A site that mixes strand backbone, greasy side chains and charged groups poses a chemical problem: a binder must cover the nonpolar surface while giving partners to the polar atoms it takes away from water. Here that site belongs to an Fe2OG dioxygenase domain-containing protein from Fusarium, and the binder is a 64-residue miniprotein.

Target sequence: MAPVPRNDSITRGIVNRAKSLQGWRGKSTFIEQMKAQRYPVNGFFAWHEDYDGRMDIGNRITTFMVYLNDDFTGGGTNFPLIERPADKRWCGIIDCEDNEYPGVTFKPIKGSAVFWENMYPNGSLHPDVRHASLPVISGQKLGLNIFGWDKNWTLPR

Starting binder sequence: MKKFNFIIDVDFLKLFNKLLDVLKIEDSEERKEKLEEIKKELAPFGFDVEKYNTLEDVDKFFEQ

Computed backbone of the complex, before any changes:
Amino acid sequence: MAPVPRNDSITRGIVNRAKSLQGWRGKSTFIEQMKAQRYPVNGFFAWHEDYDGRMDIGNRITTFMVYLNDDFTGGGTNFPLIERPADKRWCGIIDCEDNEYPGVTFKPIKGSAVFWENMYPNGSLHPDVRHASLPVISGQKLGLNIFGWDKNWTLPR
Amino acid sequence: MKKFNFIIDVDFLKLFNKLLDVLKIEDSEERKEKLEEIKKELAPFGFDVEKYNTLEDVDKFFEQ
């Protein structure tokens, strides 16, 4: 049996914010059952895109990823195809000292989230949203993934 | 109740970084032309791009 139903006020608040962020992208969207992720030391999730390559059903058009804690080391979120800002003003949000991986690595900050579109409104795929959860070095990482779907995404408009 | 949380939109980050690069252009006519282009791209995010014409203006953004 897959996801556990959650209907508390905190969960609904998170879902409502996610719907607000994606509502301008499609009126028929819905939020997939939320999934919590736990990464122990050496835990990681290799580079991937959140959309499914098989398009015979709807797809994930948006991702809202929340860091539930930050009392761990490692575990950044790397987007290798997004150019890393050179300006040091960003170093509070991104890992400016990352010499191992190209692109942008977001620092886990408790209560912060990263949001991205996996698909454009016209049905085409976003080309640069490939990402990974980098290995946890110490502690454990708790994340919350919120996926938005467009039930009519498989039909040309 | 309302804890302060921030959300980083990946597309916004890419565009705002381009804004920083445009603001560093020395040639005033090239800078003005490119600034108008990037402001159009930023407008859908509800960002008041008209307040950010210099690098000093950008410092205010990061002080939030």

All the complexes are computed models, and the binding outcomes are predicted from them, not measured. Each variant is made from and compared with the working design, the best binder so far.

## Variant 1

Binder Leu55, in helix 3, only grazes target Arg89. Does glutamine in place of Leu55 reduce affinity for the target?

Yes, predicted affinity falls, and the starting design stays. The variant has no reliable modelled pose. So marginal a contact hardly explains this; perhaps leucine supports the binder's own fold.

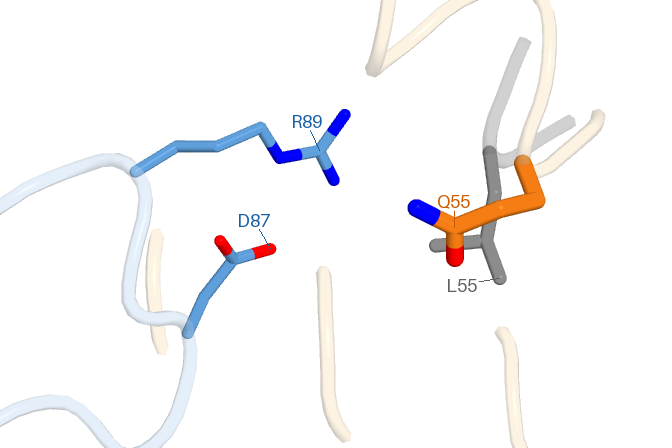
Glutamine (orange) in place of binder Leu55 (gray), with target Asp87 and Arg89 (blue). Only one of the repeated predictions is pictured each time, with dashes for its possible hydrogen bonds; the text counts only contacts that most of the models share.

## Variant 2

Binder Asn5, in a loop, rests against target Gly111, while binder Asp11, in helix 1, lies near the like charge of target Glu117. Does binding get worse or better with tyrosine in place of Asn5 and asparagine in place of Asp11?

Worse, the prediction suggests, so neither is kept. The binder cannot be placed with confidence, leaving the cause open.

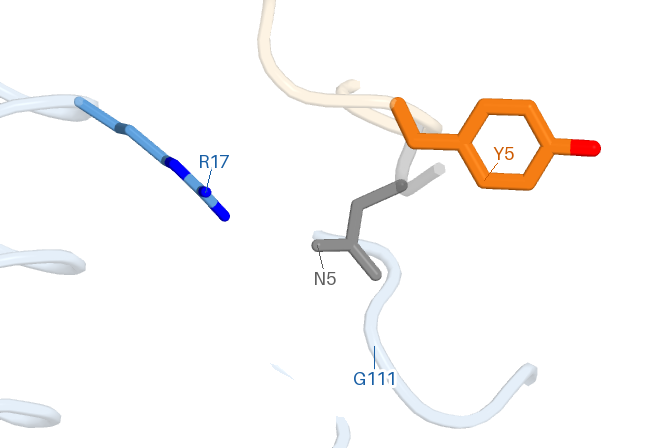
Tyrosine in place of binder Asn5, with target Arg17 and Gly111.

## Variant 3

Binder Phe4, in a loop, has no lasting target contact, and binder Asp11 still neighbors target Glu117. How do histidine in place of Phe4 and glutamine in place of Asp11 change binding?

They boost predicted binding, and both enter the working design. His4 finds no steady partner, but Gln11 lies against target Trp116, Glu117 and His126 and hydrogen-bonds to the Glu117 backbone. Binder Asn17 also gains a hydrogen bond to target Trp90. Trading repulsion for a hydrogen bond plausibly helps, though neither mutation is tested alone.

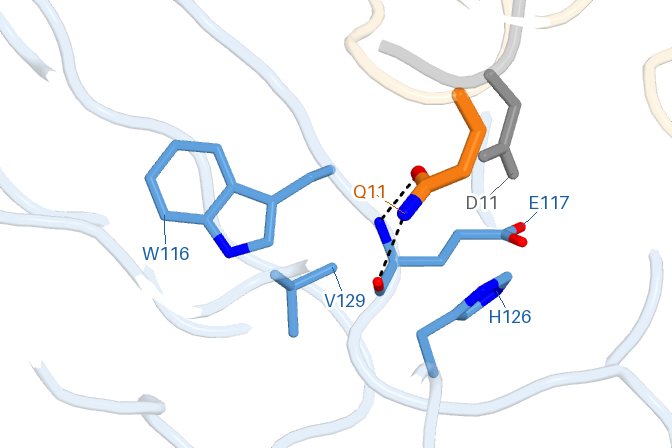
Glutamine in place of binder Asp11, with target Trp116, Glu117 and His126.

## Variant 4

Binder Asn5 brushes target Arg17 and Gly111. Binder Asn17, in helix 1, touches target Pro85 and hydrogen-bonds to Trp90. Are histidine in place of Asn5 and valine in place of Asn17 expected to increase affinity?

No, a decrease is expected, and both are dropped. His5 hydrogen-bonds to the target's Gly111 backbone, but Val17 keeps only Pro85. Valine's side chain cannot hydrogen-bond, and losing Trp90 may outweigh the gain.

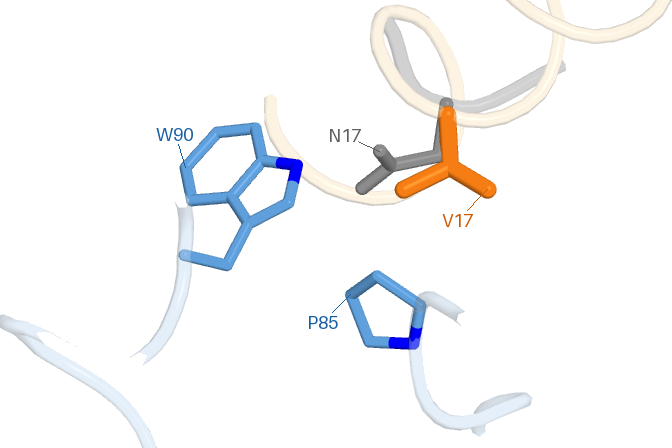
Valine in place of binder Asn17, with target Pro85 and Trp90.

## Variant 5

Binder Gln11 reaches target Trp116, Glu117 and His126, while its neighbor Phe12 has no consistent target partner. Do asparagine in place of Gln11 and tyrosine in place of Phe12 improve or worsen binding?

They worsen it in the model and are discarded. Tyr12 remains unengaged, and Asn11 merely skims Glu117 and His126. One methylene shorter than glutamine, asparagine probably cannot reach the target backbone.

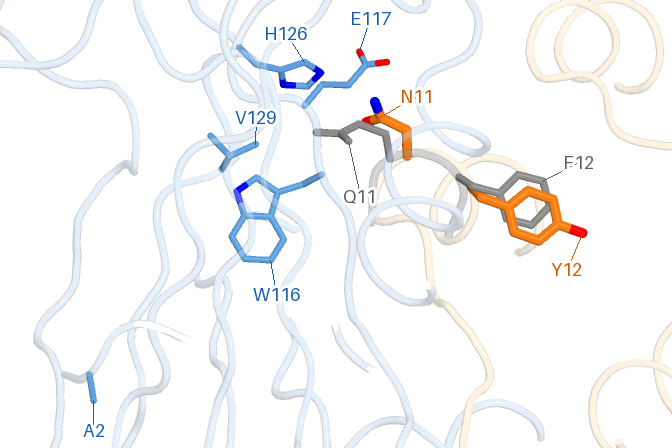
Asparagine in place of binder Gln11 and tyrosine in place of Phe12, with target Trp116, Glu117 and His126.

## Variant 6

Phe6, on the binder's strand, nestles against target Ile93, Ile109 and Ser112 and pairs with the Ala113 backbone. Binder Gln11 hydrogen-bonds to target Glu117. Could methionine in place of Phe6 and threonine in place of Gln11 cost the binder some grip?

Yes, the predicted grip loosens, so the working design stands. In a shifted pose, Met6 loses Ile109 and Ser112, and Thr11 holds no steady contact. Both the ring's breadth and glutamine's reach may be missed.

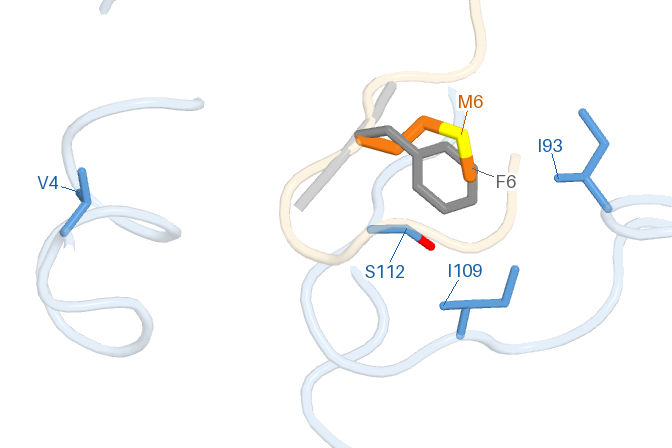
Methionine in place of binder Phe6, with target Ile93, Ile109 and Ser112.

## Variant 7

Binder Phe62, in helix 3, leans on target Arg89 and Trp90. Does histidine in place of Phe62 reduce affinity?

Yes, computed affinity decreases, and phenylalanine stays. No dependable pose emerges, but a smaller, more polar ring may cover the target's tryptophan less well.

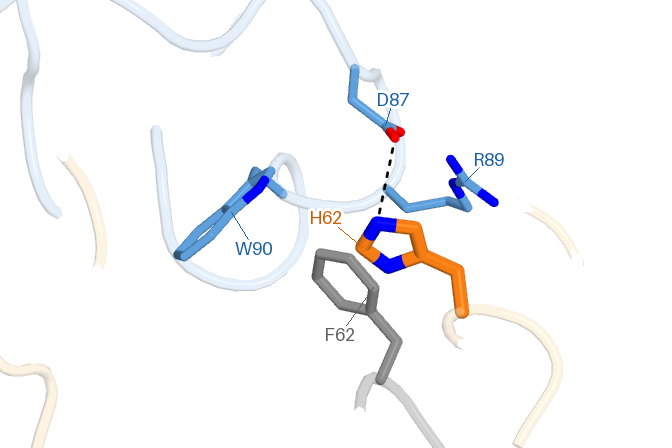
Histidine in place of binder Phe62, with target Asp87, Arg89 and Trp90.

## Variant 8

Binder Phe6 contacts target Ile93, Ile109 and Ser112. On the same strand, Ile8 touches target Ile93 and Phe106 and pairs with the backbone of Ala113 and Phe115. Is binding worse or better with tyrosine in place of Phe6 and methionine in place of Ile8?

Better, by prediction, and both join the working design. The pose shifts with the strand pairing intact. Tyr6 adds hydrogen bonds to the target's Lys107 backbone and to Ser112, while Met8 extends to target Trp90. The hydroxyl, the longer flexible chain or both could be responsible.

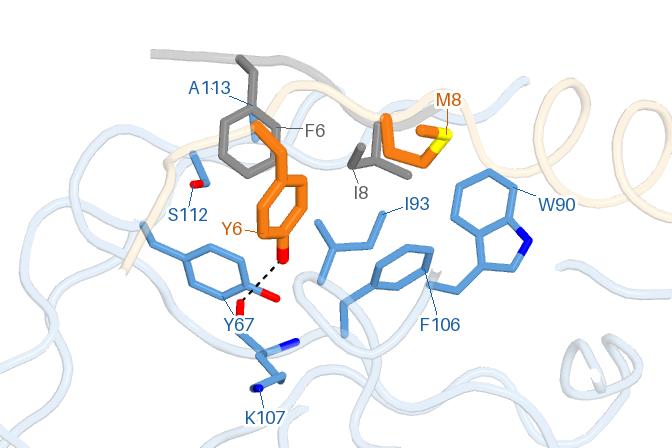
Tyrosine in place of binder Phe6 and methionine in place of Ile8, with target Trp90, Phe106, Lys107 and Ser112.

## Variant 9

Binder Tyr6 hydrogen-bonds to target Lys107 and Ser112, and binder Asn17 to target Trp90. What do phenylalanine in place of Tyr6 and tyrosine in place of Asn17 do to binding?

They erode predicted binding severely, and neither is retained. The pose moves, and Phe6 lacks both of those bonds. Tyr17 bonds to the backbone of target Glu83 instead of Trp90, apparently poor compensation, though the two effects cannot be separated.

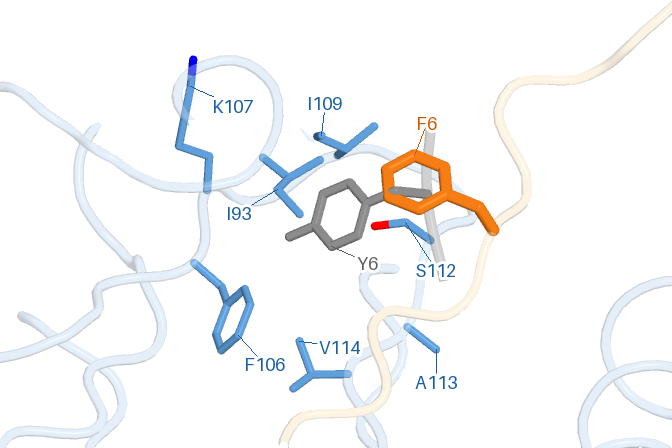
Phenylalanine in place of binder Tyr6, with target Ile93, Lys107, Ile109 and Ser112.

## Variant 10

Binder Phe61, in helix 3, makes glancing contact with target Trp90. Is methionine in place of Phe61 expected to increase affinity?

No, it is expected to lower it, so Phe61 remains. Met61 has no persistent target contact. That small loss is a thin explanation, and the ring may also brace the binder internally.

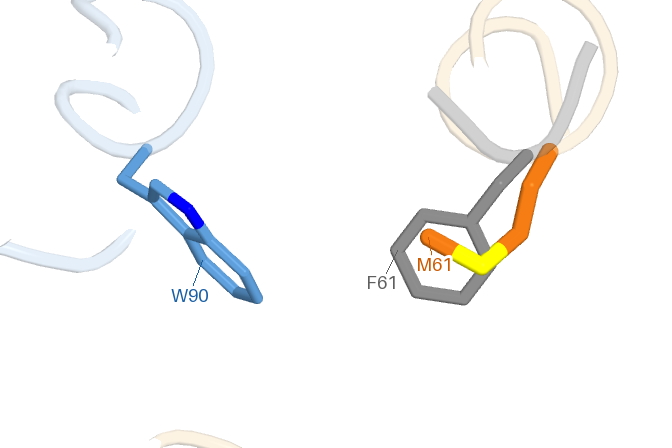
Methionine in place of binder Phe61, with target Trp90.

## Variant 11

Binder Tyr6 lies against target Ile93, Ile109 and Ser112, while binder Asp59, in helix 3, forms a salt bridge with target Arg89. Do proline in place of Tyr6 and glutamine in place of Asp59 improve or worsen binding?

They worsen modelled binding greatly and are set aside. In an altered pose, Pro6 keeps only Ser112 and a backbone bond to target Ala113, and Gln59 disengages. Proline suits strands poorly and neutral glutamine cannot form a salt bridge, so both may contribute.

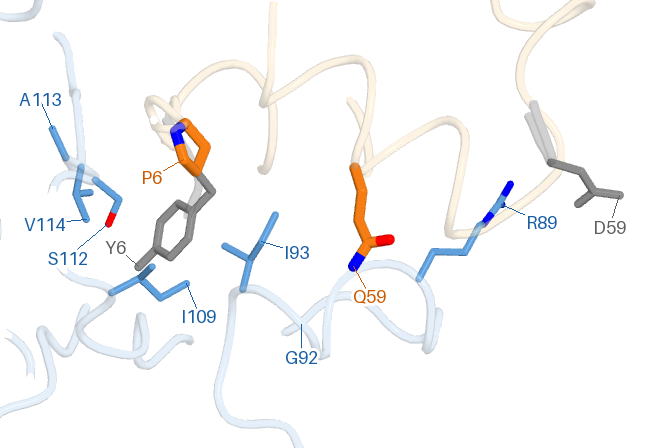
Proline in place of binder Tyr6 and glutamine in place of Asp59, with target Arg89, Ile93 and Ser112.

## Variant 12

Ile7, on the binder's strand, meets target Phe64 and Ala113, and binder Phe16, in helix 1, meets target Trp90. Could leucine in place of Ile7 and asparagine in place of Phe16 weaken the binder's grip?

Yes, the computed grip loosens sharply, and neither is kept. Without a trustworthy pose, the cause is conjecture: a small amide may leave Trp90 uncovered, and leucine favors strands less than isoleucine does.

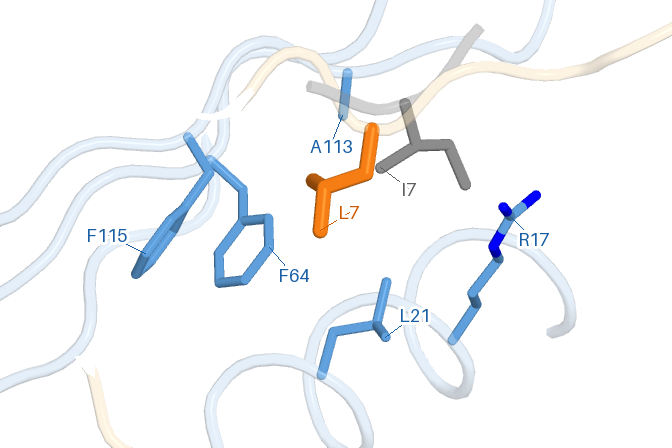
Leucine in place of binder Ile7, with target Leu21, Phe64 and Ala113.

## Variant 13

The ring of binder Phe62 sits against target Arg89 and Trp90. Does alanine in place of Phe62 reduce affinity?

Yes, predicted affinity drops steeply, and the mutation is rejected. Ala62 reaches only Arg89, and binder Asn17 loses its hydrogen bond to Trp90. This lone mutation suggests that the ring both covers the tryptophan and steadies nearby contacts.

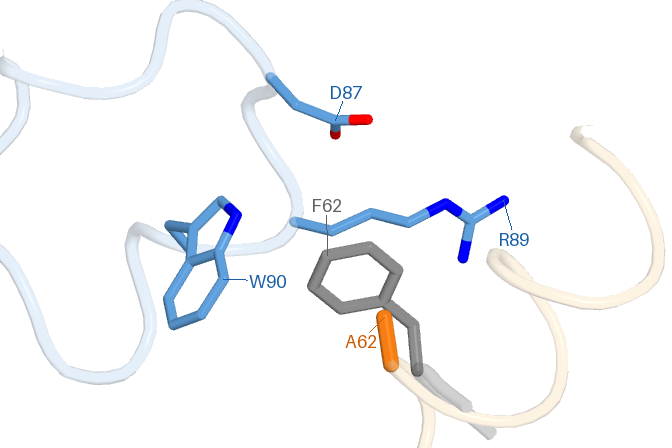
Alanine in place of binder Phe62, with target Asp87, Arg89 and Trp90.

## Variant 14

In binder helix 1, Val10 sits among target Phe79, Ile82, Phe106 and Trp116. Binder Lys14 touches target Ile82 and forms a salt bridge with Asp128. Does binding get worse or better with tyrosine in place of Val10 and leucine in place of Lys14?

Much worse, according to the prediction, so both are dropped. The pose is too uncertain to read, but tyrosine may overfill the valine's pocket, and leucine has no charge to offer Asp128.

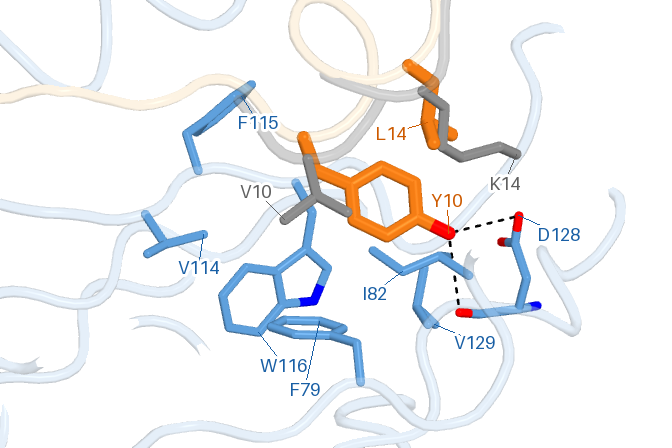
Tyrosine in place of binder Val10 and leucine in place of Lys14, with target Phe79, Ile82, Trp116 and Asp128.

## Variant 15

Asp9, on the binder's strand, rests on target Phe115, and binder Gln11 bonds to the target's Glu117 backbone. How do glutamate in place of Asp9 and phenylalanine in place of Gln11 change binding?

They erode computed binding, leaving the working design unchanged. Glu9 scarcely meets Phe115. Phe11 contacts target Glu117, His126 and Val129 but loses Trp116 and the hydrogen bond, suggesting that bulk does not replace a well-placed amide.

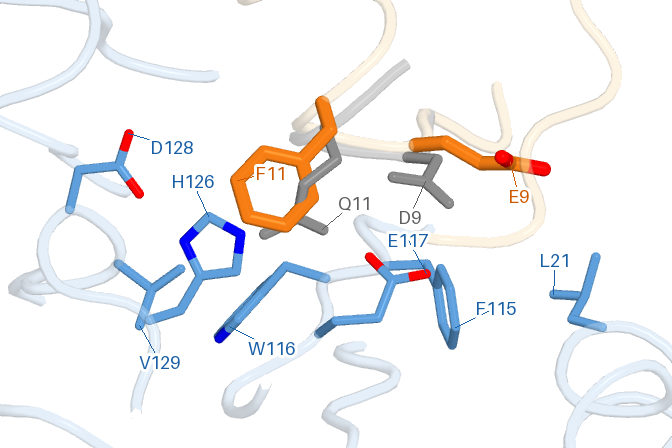
Phenylalanine in place of binder Gln11 and glutamate in place of Asp9, with target Phe115, Glu117 and His126.

## Variant 16

Binder Phe16 presses against target Trp90. Is tyrosine in place of Phe16 expected to increase affinity?

No, a decrease is expected, and Phe16 stays. Tyr16 keeps Trp90, adds target Pro85 and hydrogen-bonds to Asp87. However, the pose shifts: binder Val10 loses target Ile82, and binder Gln11 loses target Trp116 and its bond to Glu117. The local gain seems to cost more elsewhere.

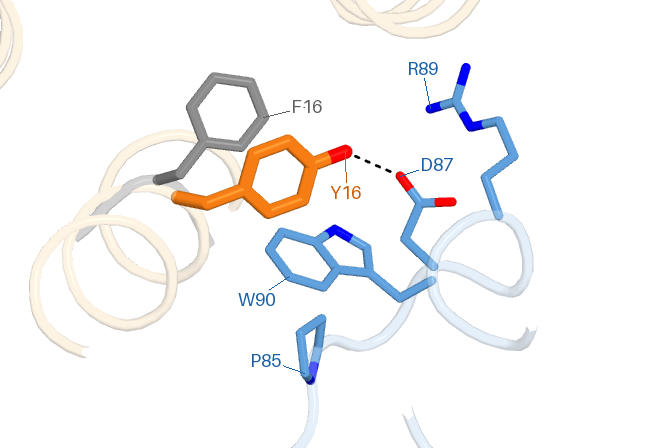
Tyrosine in place of binder Phe16, with target Pro85, Asp87 and Trp90.

## Variant 17

Binder Ile7 contacts target Phe64 and Ala113, and binder Asn17 contacts target Pro85 and Trp90. Do glutamate in place of Ile7 and phenylalanine in place of Asn17 improve or worsen binding?

They are predicted to worsen it greatly and are discarded. The binder shifts, with Glu7 leaving its old partners for target Leu21 and a salt bridge to target Arg17. Binder Phe17 touches Trp90 without a hydrogen bond, and binder Tyr6 loses its bond to target Lys107. The new charge pair probably cannot repay these losses.

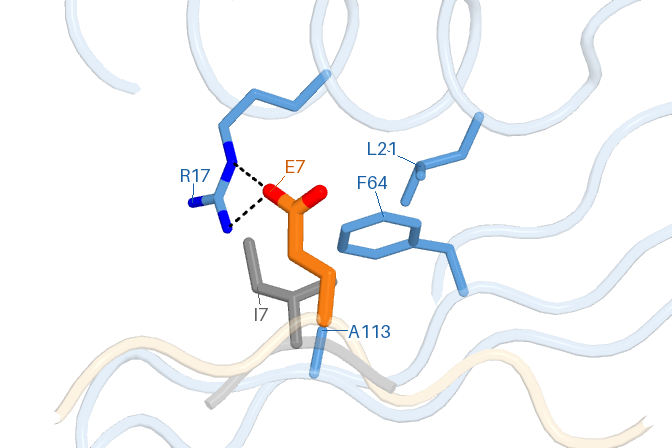
Glutamate in place of binder Ile7, with target Arg17, Leu21 and Phe64.

## Variant 18

Binder Leu20, in helix 1, lies against target Asp87. Could isoleucine in place of Leu20 cost the binder some grip?

No, the predicted grip tightens, and the working design takes Ile20. It keeps Asp87 and adds target Trp90, so the different branching probably fits this surface better. Binder Lys24 also forms a salt bridge with Asp87, although it nears the like charge of target Arg89.

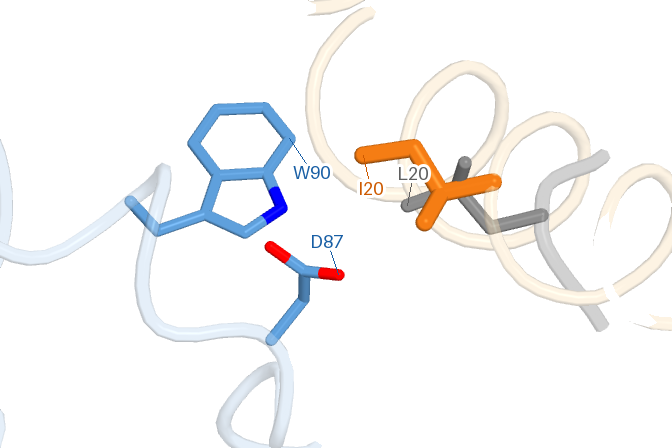
Isoleucine in place of binder Leu20, with target Asp87 and Trp90.

## Variant 19

Binder Ile20 touches target Asp87 and Trp90, and binder Phe62 now touches target Arg89, Trp90 and Ile93. Do threonine in place of Ile20 and tyrosine in place of Phe62 reduce affinity?

Yes, modelled affinity decreases, and neither is adopted. Thr20 has no stable contact. Tyr62 hydrogen-bonds to Trp90, but binder Asn17 lets go of that residue and binder Lys24 loses its salt bridge. Added hydroxyls may disturb a patch better served by nonpolar contact.

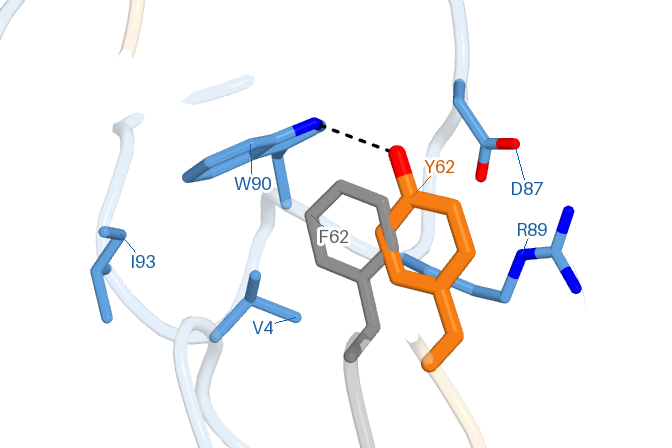
Tyrosine in place of binder Phe62, with target Asp87, Arg89, Trp90 and Ile93.

## What this target wants

The best design is variant 18, with a confidently modelled interface and far better predicted binding than the start. It carries the new residues His4, Tyr6, Met8, Gln11 and Ile20.

Final binder sequence: MKKHNYIMDVQFLKLFNKLIDVLKIEDSEERKEKLEEIKKELAPFGFDVEKYNTLEDVDKFFEQ

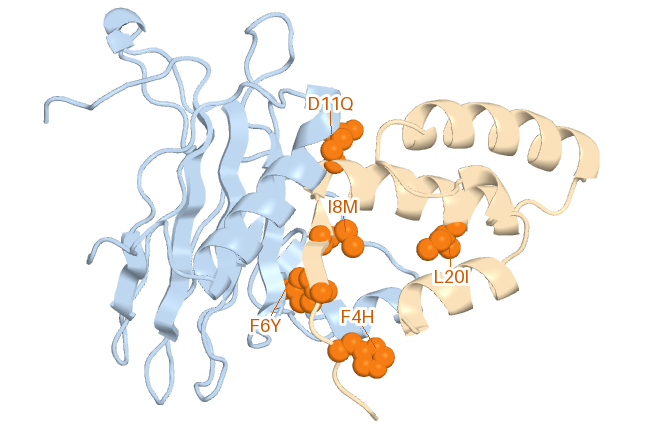
The final complex, with the target pale blue, the binder pale orange and side chains that differ from the start as orange spheres.

The predictions favor a binder whose backbone at positions 6, 8 and 10 pairs with target Ala113 and Phe115. Along that stretch they prefer tyrosine at 6 for its ring and hydroxyl, nonpolar isoleucine and methionine at 7 and 8, and a compact valine at 10. Glutamine is favored at binder position 11, although its contacts are not among the steady ones in the final model. These preferences come from paired mutations, so individual credit is uncertain.

Single mutations point most clearly to target Trp90, best surrounded by binder phenylalanines at 16, 61 and 62 and isoleucine at 20. The favored design also keeps the hydrogen bond from binder Asn17 to that tryptophan, and salt bridges from binder Lys14, Lys24 and Asp59 to target Asp128, Asp87 and Arg89, respectively.

The predictions argue against smaller or more polar replacements for the nonpolar residues around Trp90 and, more tentatively, against proline at binder position 6, charge at 7, bulk at 10 and an acid at 11. A new hydrogen bond appears to be a poor bargain when it displaces contacts the binder already has.